Designing a minibinder against a putative gamma-glutamylcyclotransferase

Let us begin with a tyrosine. It sits in a loop near the amino terminus of our target, a putative gamma-glutamylcyclotransferase from Reinekea blandensis, and it offers a binder both an aromatic ring and a stretch of backbone to pair with.

Here is the target sequence: MTESTMTHVFTYGTLMDAQIMADVCQARFQSTPATLSAFRRRRVVDEPYPAITPDASETVEGLLYTDVSLDALKRLDHFEGPLYDRQIVTVIDQQGQLQTAEAYVLRPENIAQLSDELWTLDWFQEQGRSLFVNEYRGFRDR

And here is our starting minibinder, 63 residues long: SEEEKEEIFSRLYYAVKDIKRELKLDLSKDDLFNLAFVIYVALGYSEDDRDDLEEFFRNRGGA

Computed backbone of the complex, before any changes:
């Protein structure tokens, strides 16, 4: 229990960008593609980033960051704020193995913030990233 | 506590954002923040919290 001080983190939105993840965590972690079943991903209303909520019919593709430190988790919790809760999930890695990880899932009380608009990494990289980066000041000089 | 202030403000912000969506108002993110902050102060919280809340709330999210 105390010997397992590291946690895997499944990301499915802006944190799939390694530079954003590194800026938030002030550290870099190994990552590999993974999928999370029984959740749907949609764009948050008026934001360039997404959230997920349970949906038995959908699957979310993302990145599994391994051995994320407690200090990085505290930074991630602060960055993600009160829109999400961090919860334990099971993801499937590229080798078909089940991995226990934590993911930021939309709090049920915030369901009205989830739009029906699809969010994709391709869209984010082409259009949404500049919107997000221009507004990002959390771990930059203030 | 700072966490309590952040939670209260977040609730106000998302309430205003819901109103924007439901009434199809043309409000910017700055407008949403300012409206939420007016309510925050009206509830008795300090105007001095503005800069901290703006930093906390403007640059967040993304999972």
């Amino acid at each position: 229990m105390t010997e397992s001080t590291m946690t895997h983190v499944f990301t499915y939105g802006t944190l799939m960008d390694a530079q954003i993840m590194a800026d938030v965590c002030q550290a870099r972690f190994q990552s590999t593609p993974a999928t999370l079943s029984a959740f749907r991903r949609r764009r948050v209303v008026d934001e360039p980033y997404p959230a997920i909520t349970p949906d038995a019919s959908e699957t979310v593709e993302g990145l599994l960051y391994t051995d994320v430190s407690l200090d990085a988790l505290k930074r991630l919790d602060h960055f993600e704020g009160p829109l999400y809760d961090r919860q334990i999930v099971t993801v499937i890695d590229q080798q078909g193995q089940l991995q226990t990880a934590e993911a930021y899932v939309l709090r049920p009380e915030n369901i009205a913030q989830l739009s029906d608009e699809l969010w994709t990494l391709d869209w984010f990289q082409e259009q949404g990233r500049s919107l997000f980066v221009n507004e990002y000041r959390g771990f930059r000089d203030r | 506590s700072e966490e309590e202030k952040e939670e209260i403000f977040s609730r106000l912000y998302y309430a205003v954002k819901d109103i924007k969506r439901e009434l199809k108002l043309d409000l910017s993110k700055d407008d949403l923040f300012n409206l939420a902050f007016v309510i925050y102060v009206a509830l008795g919280y300090s105007e001095d919290d503005r800069d901290d809340l703006e930093e906390f709330f403007r640059n967040r999210g993304g999972a």

Every structure here is modelled, and every effect on binding is computed from those models, not measured.

That tyrosine is the target's Tyr12, and the binder's carboxy-terminal tail lies against it. The binder's first helix runs past the target's Pro82, Leu83 and Gln113 to an acidic loop carrying Asp46 and Glu47. We make each variant from the running best, which for now is the starting design, and compare the two.

Variant 1. The Asn59Tyr form of the binder is predicted to grip the target about as tightly as before. Asn59, at the start of the binder's tail, rests against the target's Tyr136. The larger tyrosine only grazes that residue and the nearby His78, Phe79, Arg137 and Gly138, so the added ring seems to find no snug home. We keep the starting design.

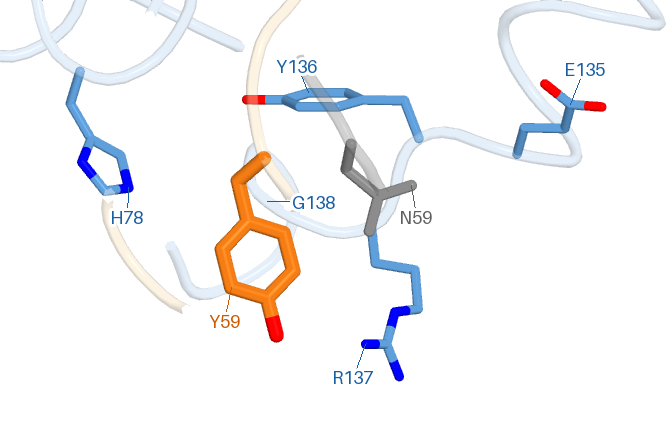
Asn59Tyr, with the old side chain gray, the new one orange, and the target's His78, Tyr136, Arg137 and neighbours blue. Each close-up shows one of several predicted models, with close polar atoms joined by dashes; the text goes by what most predictions agree on, which may be fewer bonds.

Variant 2. With Glu55Gln and Ala63Gly, interaction with the target is expected to be essentially unaffected. Binder position 55, in the third helix, is peripheral with either side chain. At the tip of the tail, glycine gives up alanine's packing against the target's Tyr12 and Tyr84, but its backbone still hydrogen-bonds to Tyr12, Gly13 and Glu80. Those bonds may matter more than the methyl group. Neither mutation is kept.

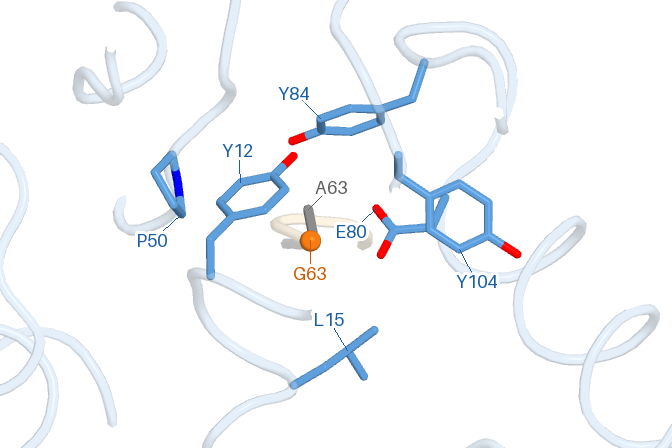
Ala63Gly among target residues including Tyr12, Glu80 and Tyr84.

Variant 3. Bearing Asp18Glu and Lys20Tyr, the binder binds with much the same predicted strength. In its first helix, Asp18 hydrogen-bonds to the target's Gln113, and Lys20 forms a salt bridge with the target's Asp46. Both links disappear, while the binder's Arg21 settles against the target's Val45. They look dispensable, or at least replaceable, and the running best stands.

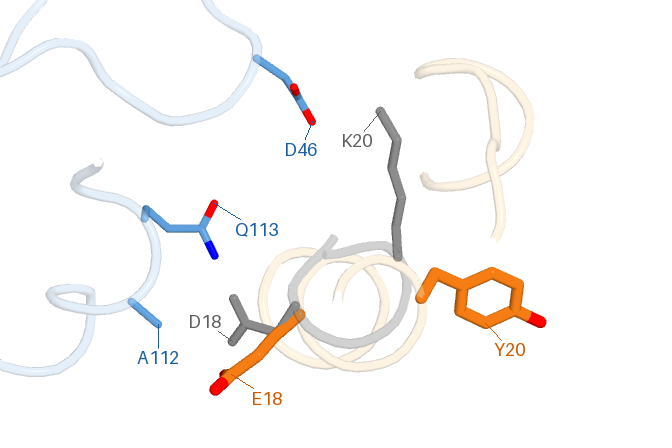
Asp18Glu and Lys20Tyr, with the target's Asp46, Ala112 and Gln113.

Variant 4. Tyr14Lys appears to impair predicted binding. Tyr14, in the binder's first helix, lies against the target's Leu83 and Gln113. The variant cannot be placed reliably on the target, so we have no new contacts to inspect. Plausibly, a charged side chain suits this partly nonpolar patch poorly. We set it aside.

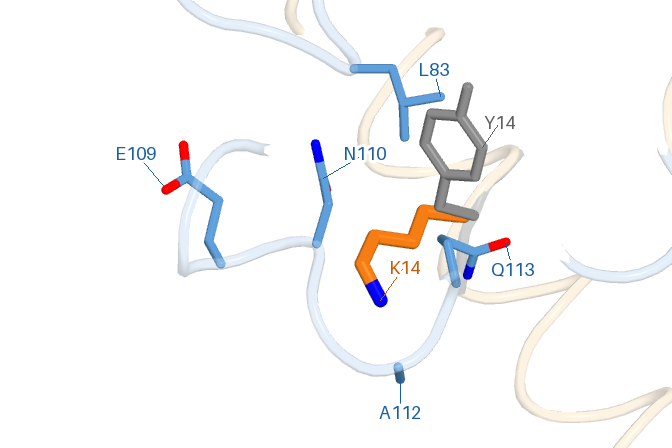
Tyr14Lys laid onto the earlier design's pose, near the target's Leu83, Asn110 and Gln113.

Variant 5. The Asp18Ser form is modelled as gripping the target about as tightly. The short serine drops the hydrogen bond to the target's Gln113, and nearby contacts reshuffle: the binder's Tyr13 reaches the target's Glu47, while its Lys20 releases the target's Asp46. Again, position 18 seems to contribute little, and we do not adopt the mutation.

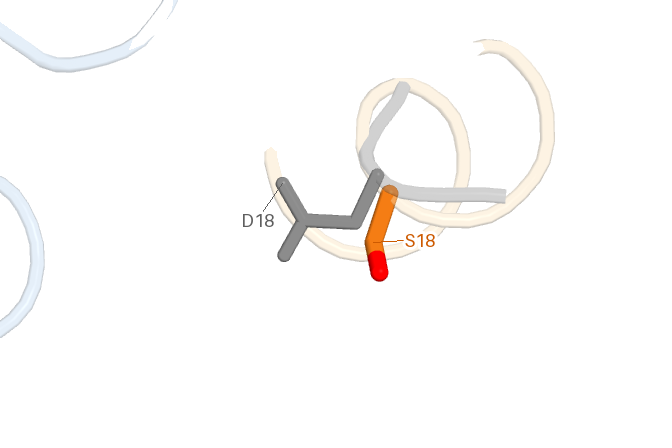
Asp18Ser, with the old binder laid onto the new pose and no target residue near enough to draw.

Variant 6. With Lys17Gln and Gly62Met, interaction is predicted to be disfavoured. The binder's Lys17 forms a salt bridge with the target's Glu47, leans on Val45, and hydrogen-bonds to Gln113 and the Val45 backbone. In the binder's tail, Gly62 bonds through its backbone to the target's Thr14 and Glu80. No dependable pose emerges for the variant. Lost charge or a crowded tail could each be responsible, and we keep neither mutation.

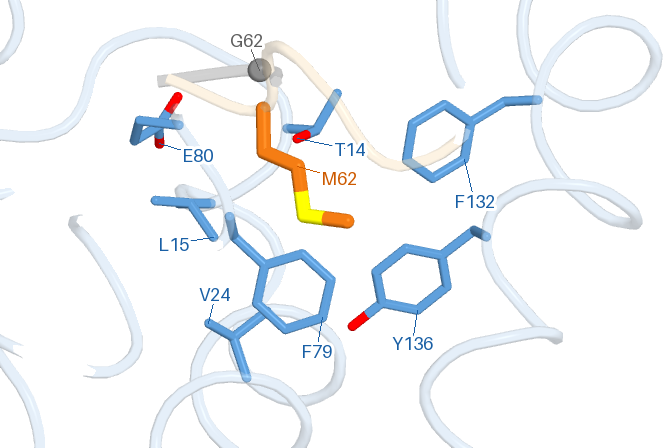
Gly62Met among target residues including Thr14, Leu15, Phe79 and Glu80.

Variant 7. Bearing Lys17Thr and Ala63Val, the binder is expected to bind less strongly. Its placement is again uncertain, so we can only reason from chemistry. Threonine lacks the reach and charge that lysine offers the target's Glu47, and branched valine may crowd the target's Tyr12 and Tyr84. We cannot separate the two effects, and both mutations are dropped.

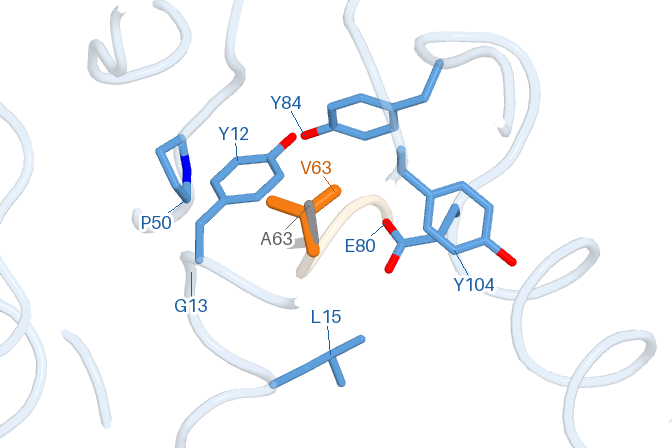
Ala63Val, with the target's Tyr12, Gly13, Glu80, Tyr84 and neighbours.

Variant 8. Ser10Leu with Arg58Tyr appears to improve computed binding. Leucine, in the first helix, keeps serine's contact with the target's Pro82 and offers that ring more nonpolar surface. In the third helix, Arg58 only skims the target's Glu135 and Arg137, whereas tyrosine lies against Arg137 and pairs with its backbone. Either mutation could explain the gain, and both go into the new running best.

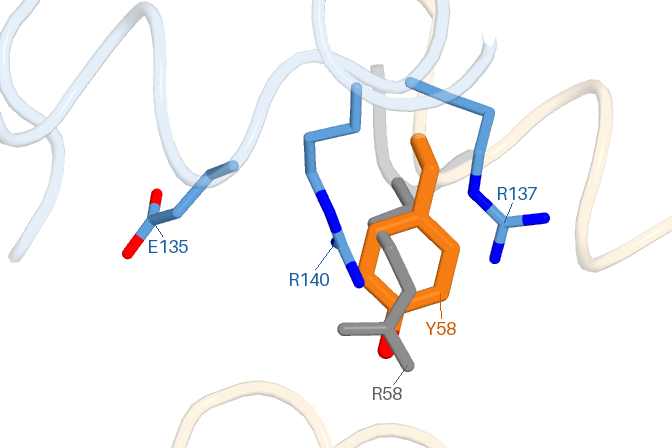
Arg58Tyr beside the target's Glu135, Arg137 and Arg140.

Variant 9. The form with Tyr13Lys and Glu55Asp is predicted to grip the target far more tightly. At binder position 13, a hydrogen bond to the target's Glu47 becomes a salt bridge, while the binder's Asp55 merely brushes the target's His78. The first helix also gains packing, with Glu6 on the target's Pro82 and Leu10 on its Leu83. Added positive charge facing the acidic loop is an attractive explanation, though the lysine is never tested alone. We carry both mutations forward.

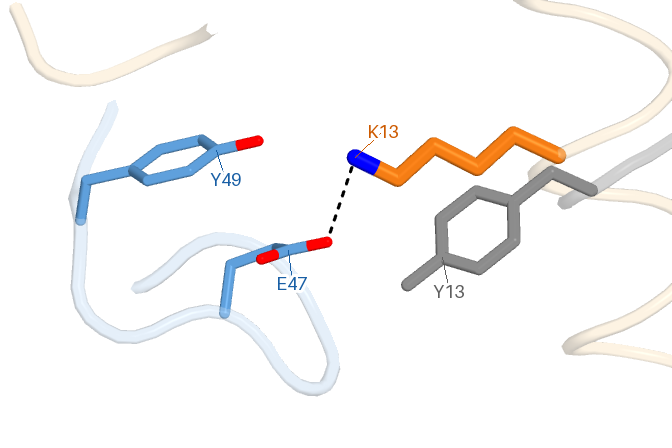
Tyr13Lys beside the target's Glu47 and Tyr49.

Variant 10. With Glu54Pro, interaction is expected to be strongly disfavoured. Glu54, in the binder's third helix, forms a salt bridge with the target's Arg137, and proline makes no lasting contact. The first helix also loses its recently gained packing. Proline lacks the backbone hydrogen that a helix relies on, so distortion may be the main cost. The running best is unchanged.

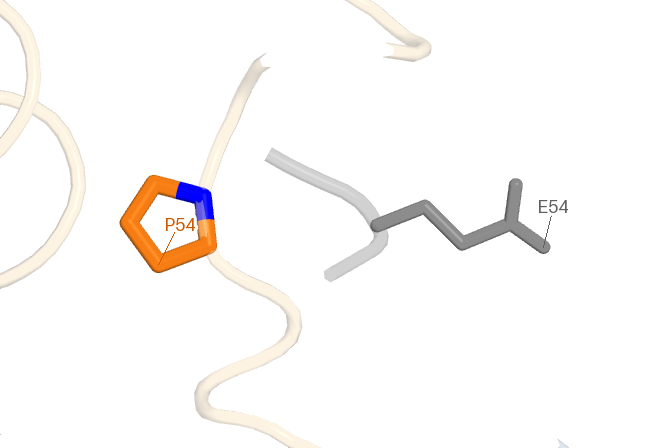
Glu54Pro, with the old binder laid onto the new pose and no target residue within drawing range.

Variant 11. Bearing Glu54Tyr, the binder binds with roughly unchanged computed strength. The same salt bridge goes, but tyrosine rests on the target's Gly138 and Phe139 and hydrogen-bonds to the Gly138 backbone. The binder's Asp51 also pairs with the target's Arg142. So the bridge seems replaceable, which supports our reading of the proline. We stay with glutamate.

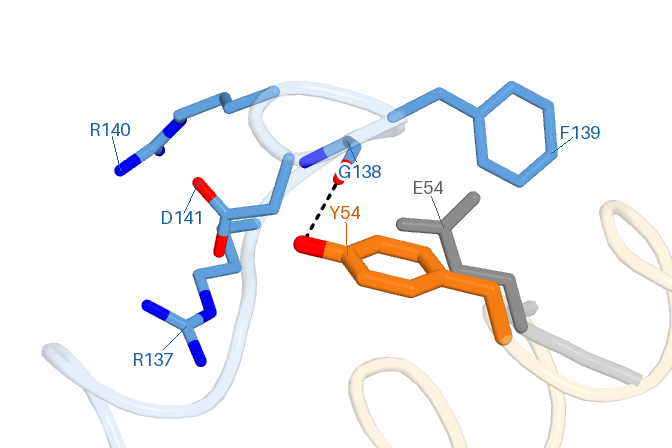
Glu54Tyr alongside the target's Arg137 through Asp141.

Variant 12. Arg21Met appears to have little effect on predicted binding. Arginine and methionine alike, at this position in the first helix, make only glancing contact with the target's Val45. The binder's Lys20 picks up a salt bridge to the target's Asp46, with no evident net benefit. The mutation is not kept.

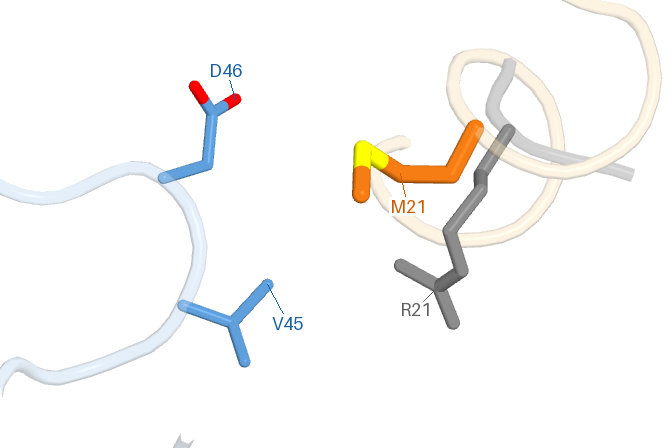
Arg21Met near the target's Val45 and Asp46.

Variant 13. The Tyr14Ile form is predicted to grip the target more tightly. Isoleucine stays against the target's Gln113 but gives up tyrosine's contact with Leu83, so the contacts alone do not explain the gain. Recalling lysine at this position, we might infer that a compact, nonpolar side chain suits it. This becomes the running best.

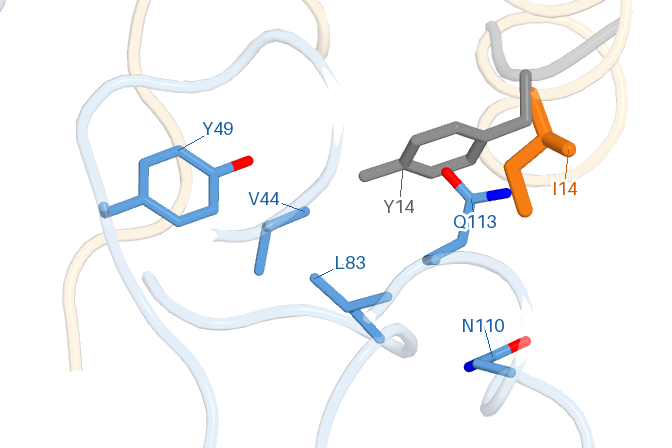
Tyr14Ile among target residues including Val44, Tyr49, Leu83 and Gln113.

Variant 14. With Leu10Ser and Asn59Gly, the modelled interaction is strongly disfavoured. Serine still touches the target's Pro82 but no longer reaches Leu83. Glycine loses the hydrogen bonds that the binder's Asn59 now makes to the backbone of the target's Arg137 and Gly138, and it may also loosen the tail. We cannot apportion the loss between them, and we take neither.

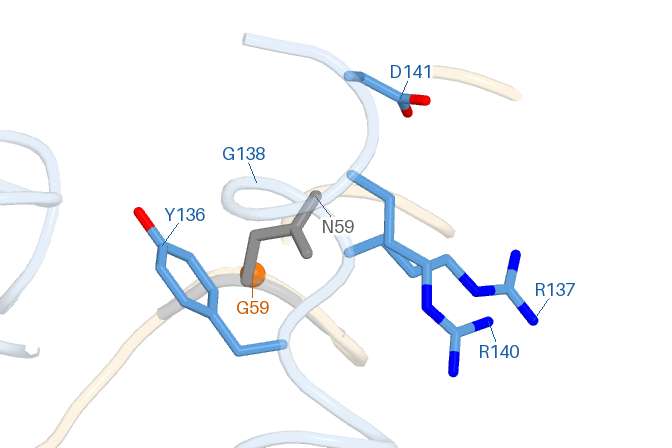
Asn59Gly near the target's Tyr136, Arg137 and Gly138.

Variant 15. Bearing Arg21Asn, the binder is predicted to bind more strongly. In the running best, Arg21 now forms a salt bridge with the target's Asp46. Asparagine hydrogen-bonds there instead, and the binder's Lys20 takes up a bridge to the same aspartate. Perhaps the shorter polar side chain lets both neighbours engage it, which methionine would not offer. We carry this mutation forward.

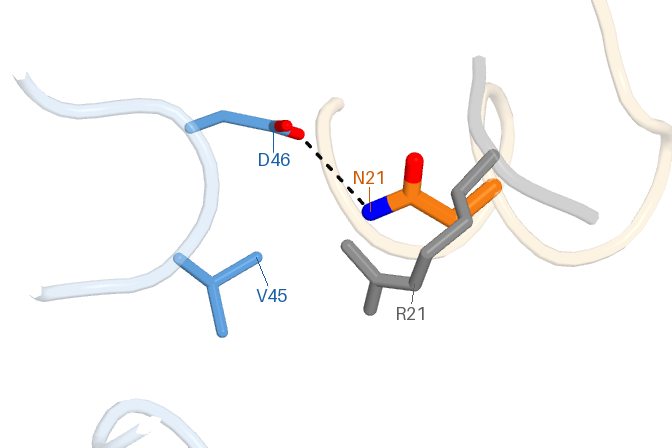
Arg21Asn beside the target's Val45 and Asp46.

Variant 16. Ala63Lys appears to impair predicted binding severely. Lysine still touches the target's Tyr12 and bonds to Glu80, but the backbone pairing with Tyr12 and Gly13 is gone, as is the packing on Tyr84. Glycine preserves that pairing, so the likely trouble is a long, charged side chain unseating the tip of the tail. Alanine stays.

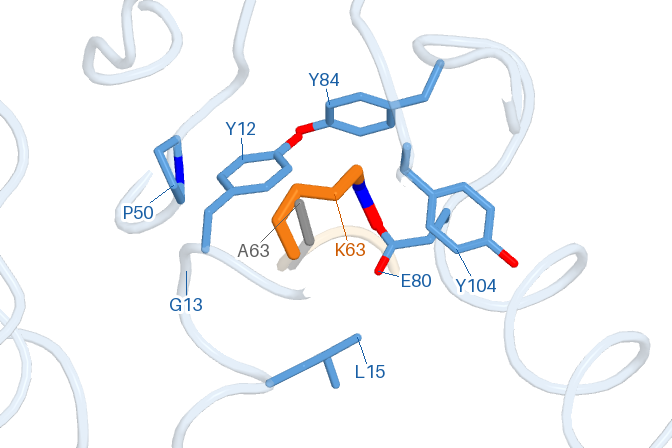
Ala63Lys among target residues including Tyr12, Gly13, Glu80 and Tyr84.

Variant 17. The Lys17Met form is expected to grip the target far less tightly. Methionine rests against the target's Asp46, but forfeits the salt bridge to Glu47 and the hydrogen bonds to Gln113 and the Val45 backbone. Contacts elsewhere slip too. Because the two side chains are similar in size, this points to lysine's charged amino group as the important feature. We keep lysine.

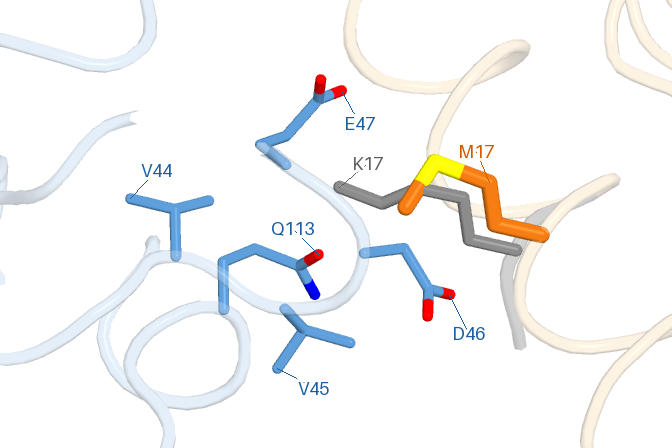
Lys17Met, with the target's Val44 through Glu47 and Gln113.

Our best design overall is therefore variant 15, which carries Ser10Leu, Tyr13Lys, Tyr14Ile, Arg21Asn, Glu55Asp and Arg58Tyr. It is predicted to bind far better than the starting design, and its interface is modelled with confidence.

Here is its sequence: SEEEKEEIFLRLKIAVKDIKNELKLDLSKDDLFNLAFVIYVALGYSEDDRDDLEDFFYNRGGA

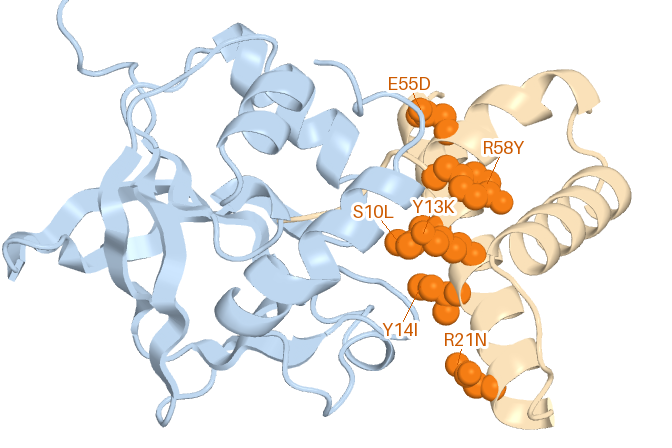
The final complex, with the target pale blue, the binder pale orange, and side chains that differ from the start as orange spheres.

So what does this target want from a binder? At its acidic loop, the predictions favour positive charge and hydrogen-bond donors: most clearly the binder's Lys17, joined by Lys13 at the target's Glu47 and by Asn21 at the target's Asp46. Along the same helix, they favour nonpolar side chains, with Leu10 over the target's Pro82 and Leu83, and Ile14 against its Gln113. Around the target's Arg137, they favour an aromatic residue at binder position 58 and a hydrogen-bonding asparagine at 59, although tyrosine at 59 is tolerated in the starting design. Remember that the support for Leu10, Lys13, Asp55, Tyr58 and Asn59 comes from paired mutations.

In the tail, the predictions favour small residues, Gly62 and alanine or glycine at 63, whose backbone can pair with the target's Tyr12 through Thr14. Binder positions 18 and 20 look forgiving, and 54 accepts tyrosine. The changes to avoid, on these predictions, are lysine at 14, loss of the charge at 17, proline in the third helix at 54, and bulk at the tip of the tail.